Researcher: The target is a bacterial periplasmic mercury ion-binding protein, with this sequence: MKKIALLTLLALTSLTAFAKQQTVTLVVPTMNCVTCPFTVKKALQNVEGVSKAEVTFETKLAVVTFDDEKTTVNTLTEATKNVGYPSTIK

The starting design is an antibody Fv: VH: QVQLVQSGAEVKKPGASVKVSCKAFGYTFTNHVMHWVRQAPGQGLEWVGWIFPGDGETRYAQKFQGRVTMTRDTSISTAYMELSRLRSDDTAVYYCARHSDSESGESTWYWGQGTMVTVSS VL: DIQMTQSPSSVSASVGDRVTIACQASQSIDNILNWYQQRPGKAPQLLIYKASSLHSGVPSRFSGSGSGTDFTLTINSLQPEDFATYYCQQLYDEPLTFGGGTKLEIK

Predicted starting complex, target first:
């Protein structure tokens, strides 16, 4: 029981370190409507390796958490551009 | 060219339901919010709500909550709005509309032709 | 809900006149406001977005101004095709409310 629990804990910590989560902030200046952030969020969430995308209308920012072994910042900015909302890294 | 084509006019009795369709052409249907807006005869425009066709998420104006249901069929690029427990003051033209921004920041709205729903006894 | 109060409800004007239409929001909406033109029997068409930006193909005689709560649409040198109904809409918060409309009639 304790050996299985220890291996489970080590596996969880190894998985998180192996995932290599990165967080970046994108500036999305063309979000000029209350529904605009939803389109941007969905575009980012559709990128393989993205685990979280928080898009805020008031700040014009998208805070994206992703696995840097699966995707890149350039892929994220292309995803927002492809739905009409070009972005740049802050 | 982006085009939204809606189903034809409907005549309903009070208490019935109506389901209006909106078929999308010329863009990736699942990537953009679809709005529904209505206009009673001789009156102004009223926002009903929206659906995101990619995952089916919806938002409704509070006055329609509990009576409106927005759905979609992504295999035919078609959005639907169903309004239940119809009253005479639901008589209106119902529009679907899609908002689009461009890379230059220019905003554009594409509207369907409208669907007249008449509720009378 | 954000209420949009539009005035006047109608105006009679002649070709060549200058017309100003007002729209007031019940709270600040920054500049997140559109103007639409609607001809009888037709869907609305976008004229102005972000309070003051002309939509592609809209004649320069149309202009918009304002931010916060008070907005105006101005039509300089009215043309026969400008006789229609005009609506403002805020896109700042849901529900995306419209003004009550201004019918522009030929004198």
């Amino acid at each position: 029981m304790k050996k299985i629990a220890l291996l489970t804990l080590l596996a969880l910590t190894s998985l998180t370190a192996f995932a290599k989560q990165q967080t970046v902030t994108l500036v999305v200046p063309t979000m000029n409507c209350v529904t605009c952030p939803f389109t941007v969020k969905k575009a980012l969430q559709n990128v393989e390796g993205v685990s979280k995308a928080e898009v805020t209308f008031e700040t014009k920012l998208a805070v994206v958490t992703f696995d840097d072994e699966k995707t890149t910042v350039n892929t994220l900015t292309e995803a927002t551009k492809n739905v009409g909302y070009p972005s740049t890294i802050k | 060219q982006v085009q939204l084509v809606q189903s034809g006019a409907e005549v309903k009795k009070p208490g019935a339901s109506v389901k209006v369709s909106c078929k999308a052409f010329g863009y990736t249907f699942t990537n953009h919010v679809m709005h529904w807006v209505r206009q009673a005869p001789g009156q102004g425009l009223e926002w009903v709500g929206w659906i995101f066709p990619g995952d089916g998420e919806t938002r409704y104006a509070q006055k329609f909550q509990g009576r409106v249901t927005m759905t979609r069929d992504t295999s035919i690029s078609t959005a639907y709005m169903e309004l239940s427990r119809l009253r005479s003051d639901d008589t209106a033209v119902y529009y679907c509309a899609r908002h689009s921004d461009s890379e230059s920041g220019e905003s554009t709205w594409y509207w369907g032709q409208g669907t007249m729903v008449t509720v009378s006894s | 809900d954000i209420q949009m109060t539009q005035s006047p409800s109608s105006v009679s004007a002649s070709v060549g006149d200058r017309v100003t239409i007002a729209c007031q929001a019940s709270q600040s909406i920054d500049n997140i406001l559109n103007w639409y033109q609607q001809r009888p029997g037709k869907a609305p068409q976008l004229l102005i977005y972000k309070a003051s930006s002309l939509h592609s193909g809209v004649p320069s005689r149309f202009s918009g101004s304002g931010s916060g709560t008070d907005f105006t649409l101005t039509i300089n040198s009215l043309q026969p095709e400008d006789f229609a109904t005009y609506y403002c809409q805020q896109l700042y918060d849901e529900p995306l409310t419209f003004g009550g409309g201004t019918k522009l009639e030929i004198k």

How does it sit on the target?

Modeller: Every structure and binding effect here is a computed prediction, not a measurement. Numbering is sequential along each chain and follows no antibody scheme.

Heavy-chain W50 lies against target T35 and F38, on a helix. Heavy-chain F52 meets target F38 and K42, and heavy-chain D55 and E57 form salt bridges with that lysine. Heavy-chain N31, D101 and E103 cover the target stretch from K81 to P86. Around the target's N32 to V34 loop sit heavy-chain H99 and light-chain I32, K50 and L91, while light-chain Y92 rests on target F57. Each trial modifies the template, meaning the best design so far, and is compared with it.

Researcher: What do light-chain D93→I and E94→L do together?

Modeller: They are predicted to be neutral, so the template stays. In CDR-L3, position 93 only grazes target V34 with either side chain. L94 settles against V34, where the glutamate only brushes V34 and T35, but heavy-chain E103 loses its salt bridge to target K81. The gain and loss may offset each other.

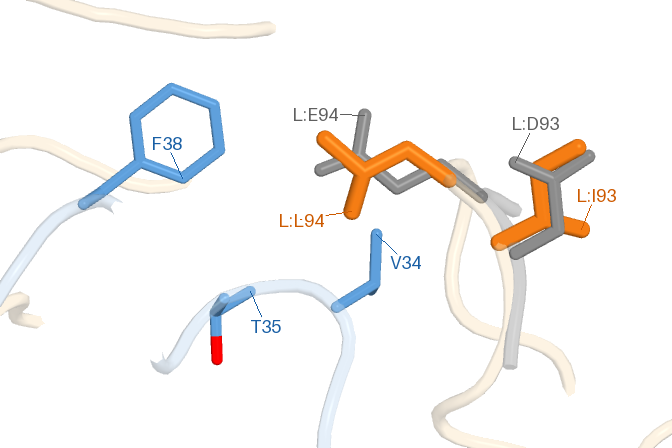
Light-chain D93→I and E94→L near target V34, T35 and F38, with old side chains gray, new ones orange and target residues blue. Throughout, dashed lines are the polar contacts of just the one model drawn; some don't hold up in repeat predictions, and the text doesn't count them.

Researcher: What about heavy-chain W50→D?

Modeller: Predicted affinity falls. The CDR-H2 tryptophan covers target T35 and F38, whereas the aspartate variant cannot be placed with confidence. A small charged group is probably a poor substitute for a broad aromatic surface, and W50 is retained.

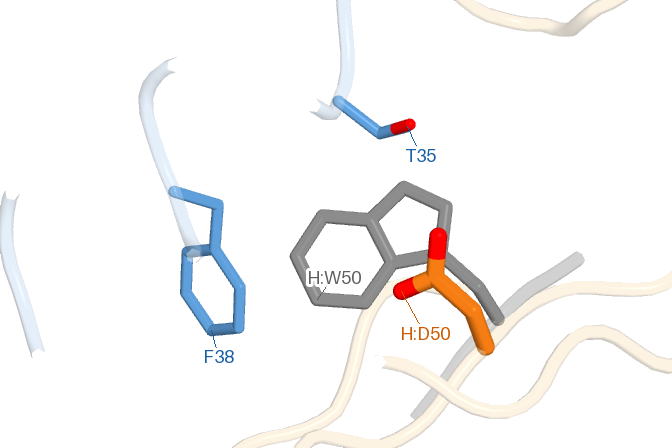
Heavy-chain W50→D with target T35 and F38.

Researcher: And light-chain L91→V combined with D93→Y?

Modeller: The pair is superior by the score and enters the template. Like the leucine, V91 contacts target C33 and makes a backbone-to-backbone hydrogen bond with target V34. Y93, like the aspartate, hardly reaches V34. These contacts do not explain the gain, and neither mutation can be credited alone.

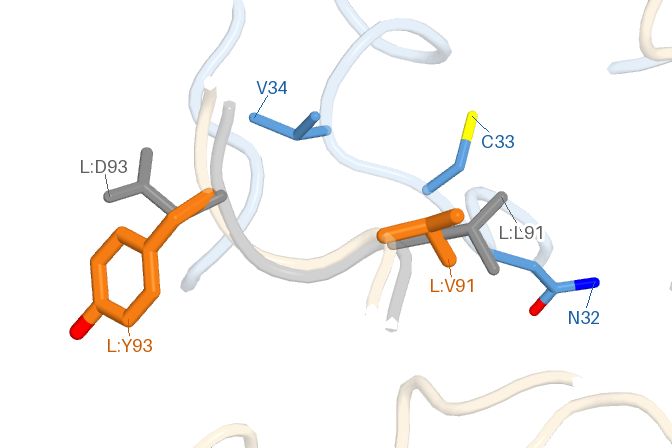
Light-chain L91→V and D93→Y with target N32, C33 and V34.

Researcher: How does heavy-chain V33→A fare?

Modeller: Predicted binding is weaker, so valine stays. In this template the CDR-H1 valine leans on target F38, while alanine has no consistent target contact. Heavy-chain F52 picks up target T39, but that apparently does not make up for shortening a nonpolar side chain beside the helix.

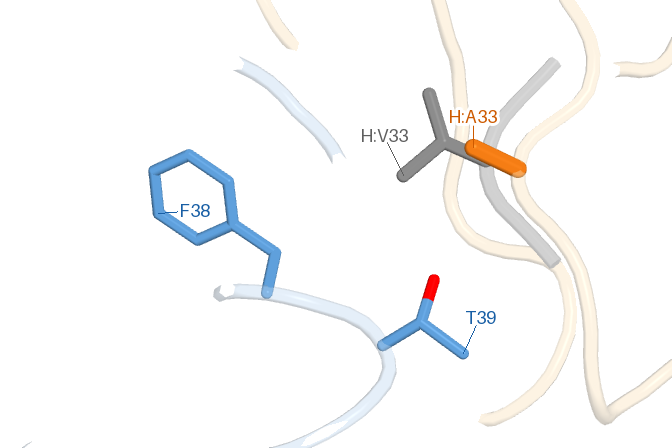
Heavy-chain V33→A with target F38 and T39.

Researcher: What happens with heavy-chain D55→Q?

Modeller: It is predicted to be deleterious and is dropped. The CDR-H2 aspartate pairs with the positive charge of target K42, whereas uncharged glutamine only skims K42 and N46. Heavy-chain D101 gains contact with target T30. Losing the salt bridge with too little in return may be the cost, though this does not show that the charge is essential.

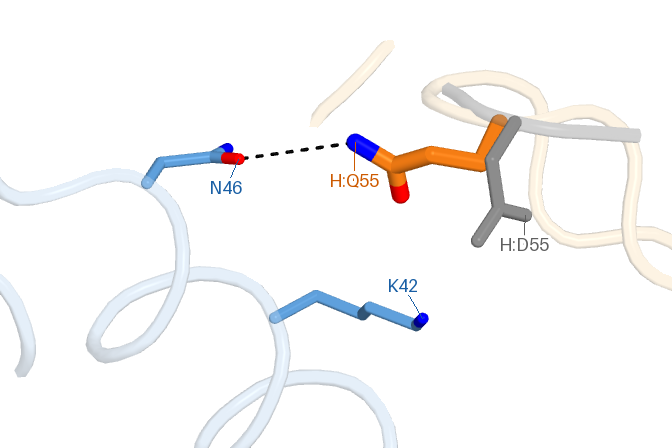
Heavy-chain D55→Q with target K42 and N46.

Researcher: What does light-chain V91→H do?

Modeller: Predicted affinity rises, and H91 joins the template. Histidine preserves the valine's contact with target C33 and its backbone hydrogen bond to V34, and adds a hydrogen bond to target T35. A ring that offers both packing surface and polar nitrogens plausibly suits this spot, where a threonine hydroxyl lies beside the loop.

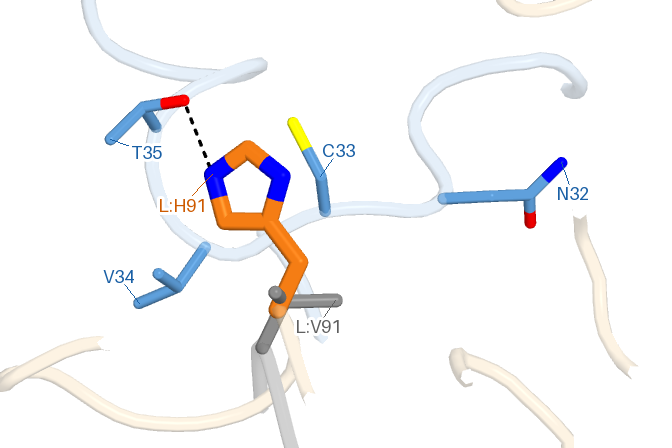
Light-chain V91→H with target N32, C33, V34 and T35.

Researcher: And light-chain H91→S at the same position?

Modeller: Serine is inferior by the score, so histidine remains. The contacts with target C33 and V34 survive, but the hydrogen bond to target T35 goes, although heavy-chain H35 now meets that threonine. Polarity alone seems insufficient, perhaps because serine is too short to reach.

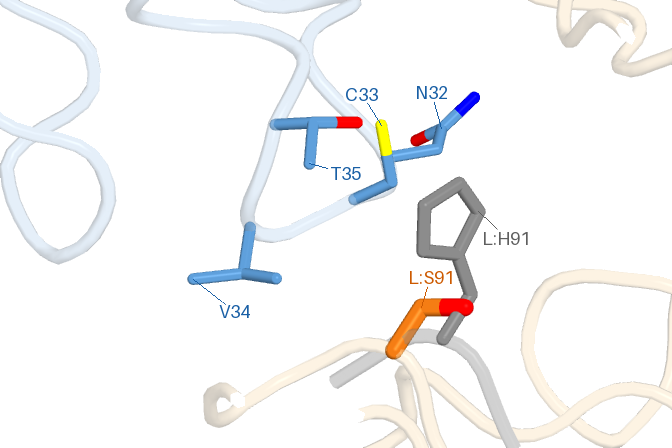
Light-chain H91→S with target N32, C33, V34 and T35.

Researcher: What comes of heavy-chain F52→Q?

Modeller: Predicted binding is about the same, and the template keeps F52. The CDR-H2 ring lies against target F38 and K42. Glutamine still contacts K42 and hydrogen-bonds to the F38 backbone. Elsewhere, heavy-chain H35 gains target T35, heavy-chain H32 loses target V83, and heavy-chain D55 and E57 lose their salt bridges to K42. This looks like an even trade, suggesting that the position need not be aromatic.

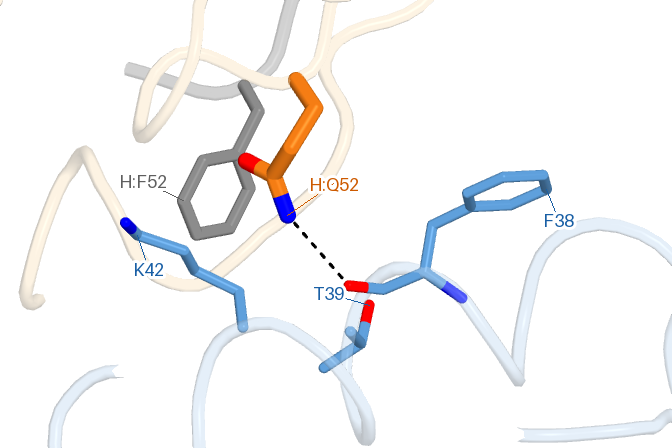
Heavy-chain F52→Q with target F38, T39 and K42.

Researcher: How about heavy-chain V33→Y?

Modeller: Predicted affinity falls sharply, and the mutation is discarded. In the current template, valine only brushes target F38 and T39. Tyrosine presses on target T35 and hydrogen-bonds to the T35 and T39 backbones and the T39 side chain. However, the pose shifts: heavy-chain N31 and H32 leave target V83, and heavy-chain H99 leaves target C33, while light-chain Y92 gains target N32. The bulky ring seems to win local bonds at the expense of the wider fit.

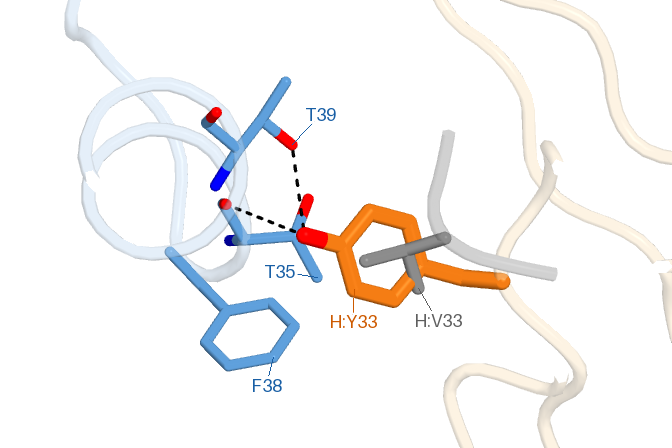
Heavy-chain V33→Y with target T35, F38 and T39.

Researcher: What is the result for light-chain L96→N?

Modeller: Predicted binding is weaker, so leucine stays. This CDR-L3 residue has only a glancing contact with target V34, and asparagine has none that persists. So small a difference explains little, though leucine may also support the antibody's own packing beneath the site.

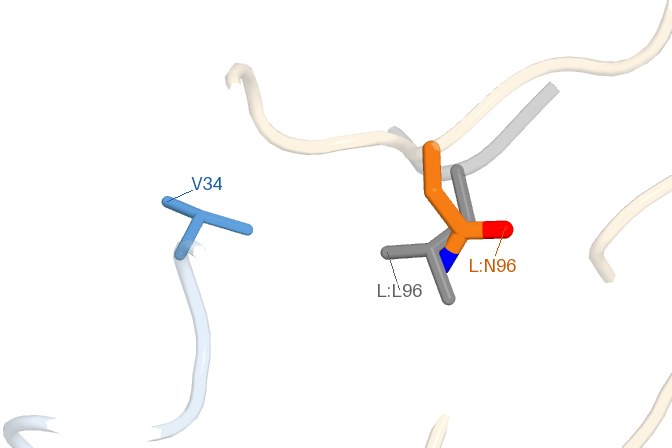
Light-chain L96→N with target V34.

Researcher: What about the trial combining heavy-chain V33→T and light-chain Y92→S?

Modeller: It is far inferior by the score, and neither mutation is kept. Threonine grazes target F38 and T39 much as valine does. In CDR-L3, serine replaces the tyrosine's packing against target F57 with faint contacts to V34 and F57. Heavy-chain D55 also gains packing against target K42. Lost aromatic contact is a plausible cause, but the trial does not separate the mutations.

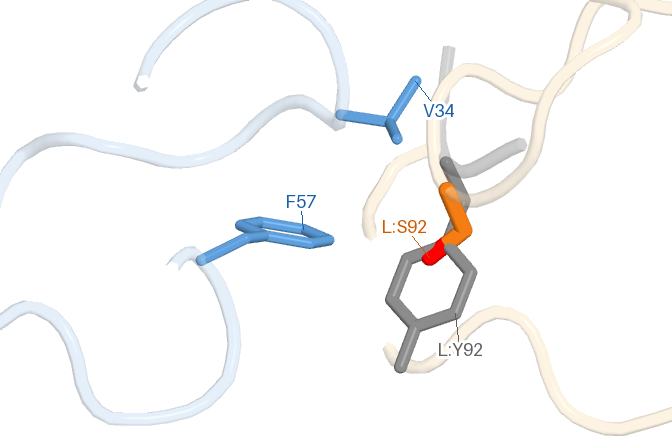
Light-chain Y92→S with target V34 and F57.

Researcher: And light-chain I32→F?

Modeller: That is predicted to be strongly deleterious, so I32 remains. Here the CDR-L1 isoleucine contacts target N32, while phenylalanine reaches both N32 and F57. The contacts do not account for the drop. The larger, rigid ring might simply fit the space poorly.

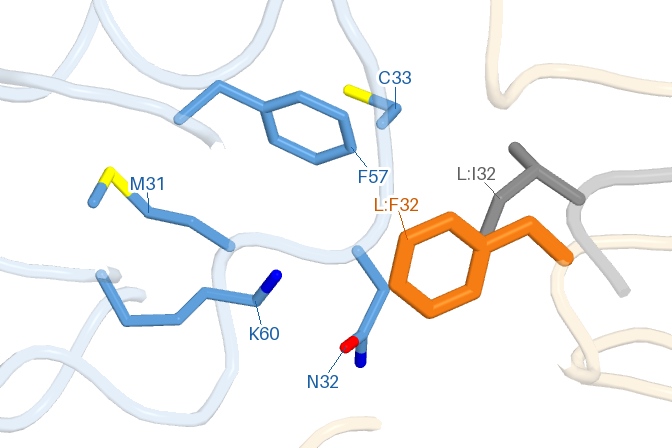
Light-chain I32→F with target M31, N32, C33, F57 and K60.

Researcher: How does heavy-chain D55→T compare?

Modeller: Predicted affinity is essentially unchanged, and the template stands. Threonine holds no lasting target contact, and the salt bridges from heavy-chain positions 55 and 57 to target K42 disappear. Heavy-chain N31 and H32 also leave target V83. In exchange, heavy-chain N31 hydrogen-bonds to target K42 and, through its backbone, to T39, while heavy-chain V33 meets target T35. That compensation may be why threonine is tolerated when glutamine, in an earlier template, is not.

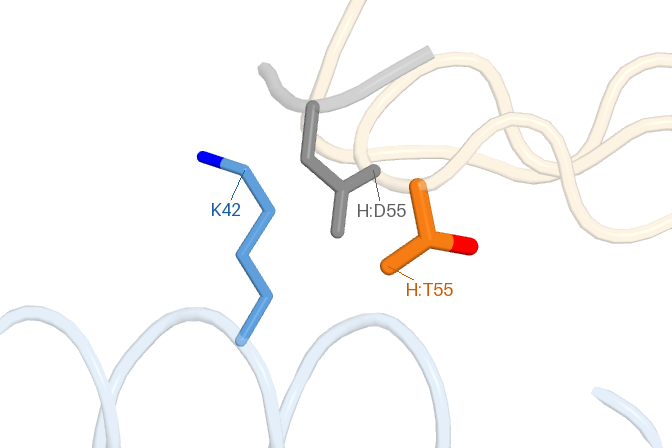
Heavy-chain D55→T with target K42.

Researcher: What does heavy-chain E103→L do?

Modeller: It is predicted to be neutral and is not carried forward. In this template the CDR-H3 glutamate lies against target K81 and P86 without a salt bridge. Leucine does likewise and adds target G84, so the negative charge appears to matter little.

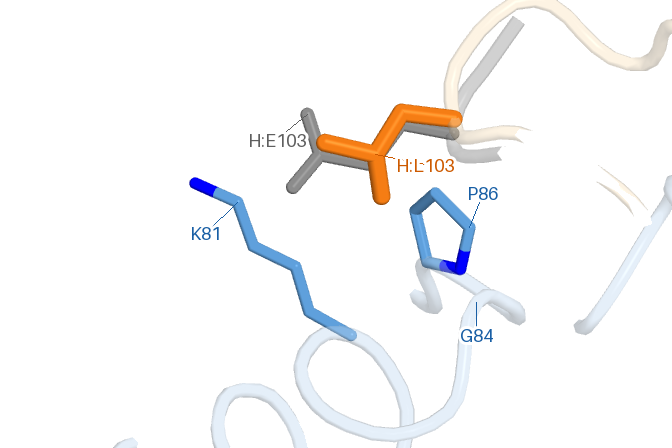
Heavy-chain E103→L with target K81, G84 and P86.

Researcher: And heavy-chain D101→G?

Modeller: Predicted binding is stronger, and G101 enters the template. The CDR-H3 aspartate rests against target Y85 and hydrogen-bonds to it, whereas glycine bonds to Y85 through its backbone. Heavy-chain S100 gains a hydrogen bond to the target V83 backbone, and heavy-chain S102 pairs backbone to backbone with target G84. Heavy-chain E103 loses target P86, and light-chain E94 loses target V34. Glycine's small size and flexibility probably let CDR-H3 lie closer along the target loop.

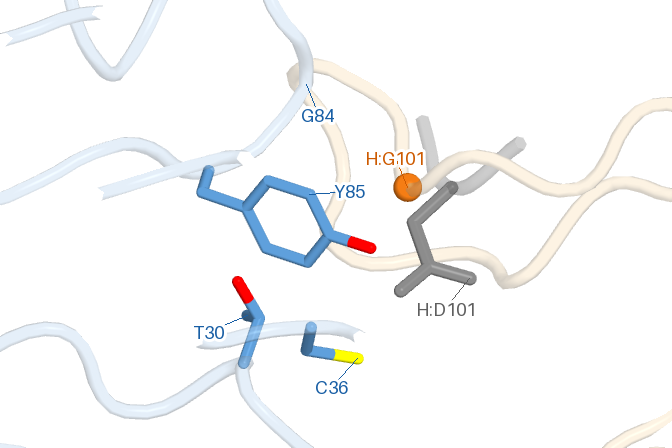
Heavy-chain D101→G with target T30, C36, G84 and Y85.

Researcher: Which design is best overall?

Modeller: The one carrying light-chain L91→H and D93→Y with heavy-chain D101→G. Its predicted binding is far stronger than the starting design's, and its interface is modelled with confidence. Its sequence is: VH: QVQLVQSGAEVKKPGASVKVSCKAFGYTFTNHVMHWVRQAPGQGLEWVGWIFPGDGETRYAQKFQGRVTMTRDTSISTAYMELSRLRSDDTAVYYCARHSGSESGESTWYWGQGTMVTVSS VL: DIQMTQSPSSVSASVGDRVTIACQASQSIDNILNWYQQRPGKAPQLLIYKASSLHSGVPSRFSGSGSGTDFTLTINSLQPEDFATYYCQQHYYEPLTFGGGTKLEIK

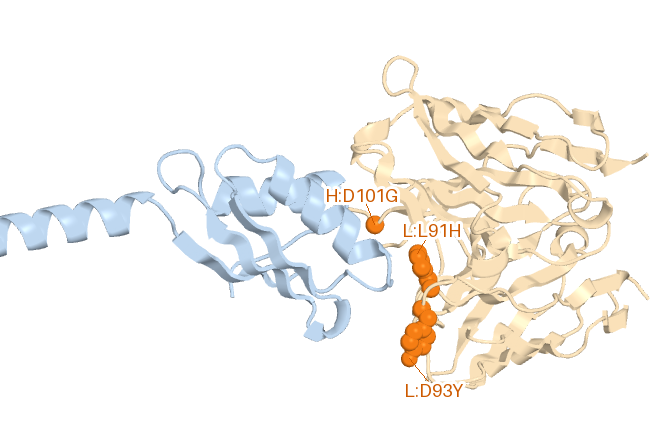
The final complex, with the target pale blue, the binder pale orange and side chains that differ from the start as orange spheres.

Researcher: So what does this target want from a binder?

Modeller: The predictions favor histidine at light-chain 91, engaging target C33, V34 and T35, and glycine at heavy-chain 101, with CDR-H3 hydrogen-bonding along target V83 to Y85. They favor the aromatic heavy-chain W50 over target T35 and F38, and possibly light-chain Y92 against target F57, though that evidence comes from paired mutations. Medium-sized aliphatic residues are preferred at heavy-chain 33 and light-chain 32 and 96. Heavy-chain 52 and 103 allow some variation, and the salt bridges to target K42 seem dispensable when other bonds replace them.

The changes to avoid, by these predictions, are large rings at heavy-chain 33 or light-chain 32, shrinking heavy-chain V33, and small polar replacements for heavy-chain W50 or light-chain L96.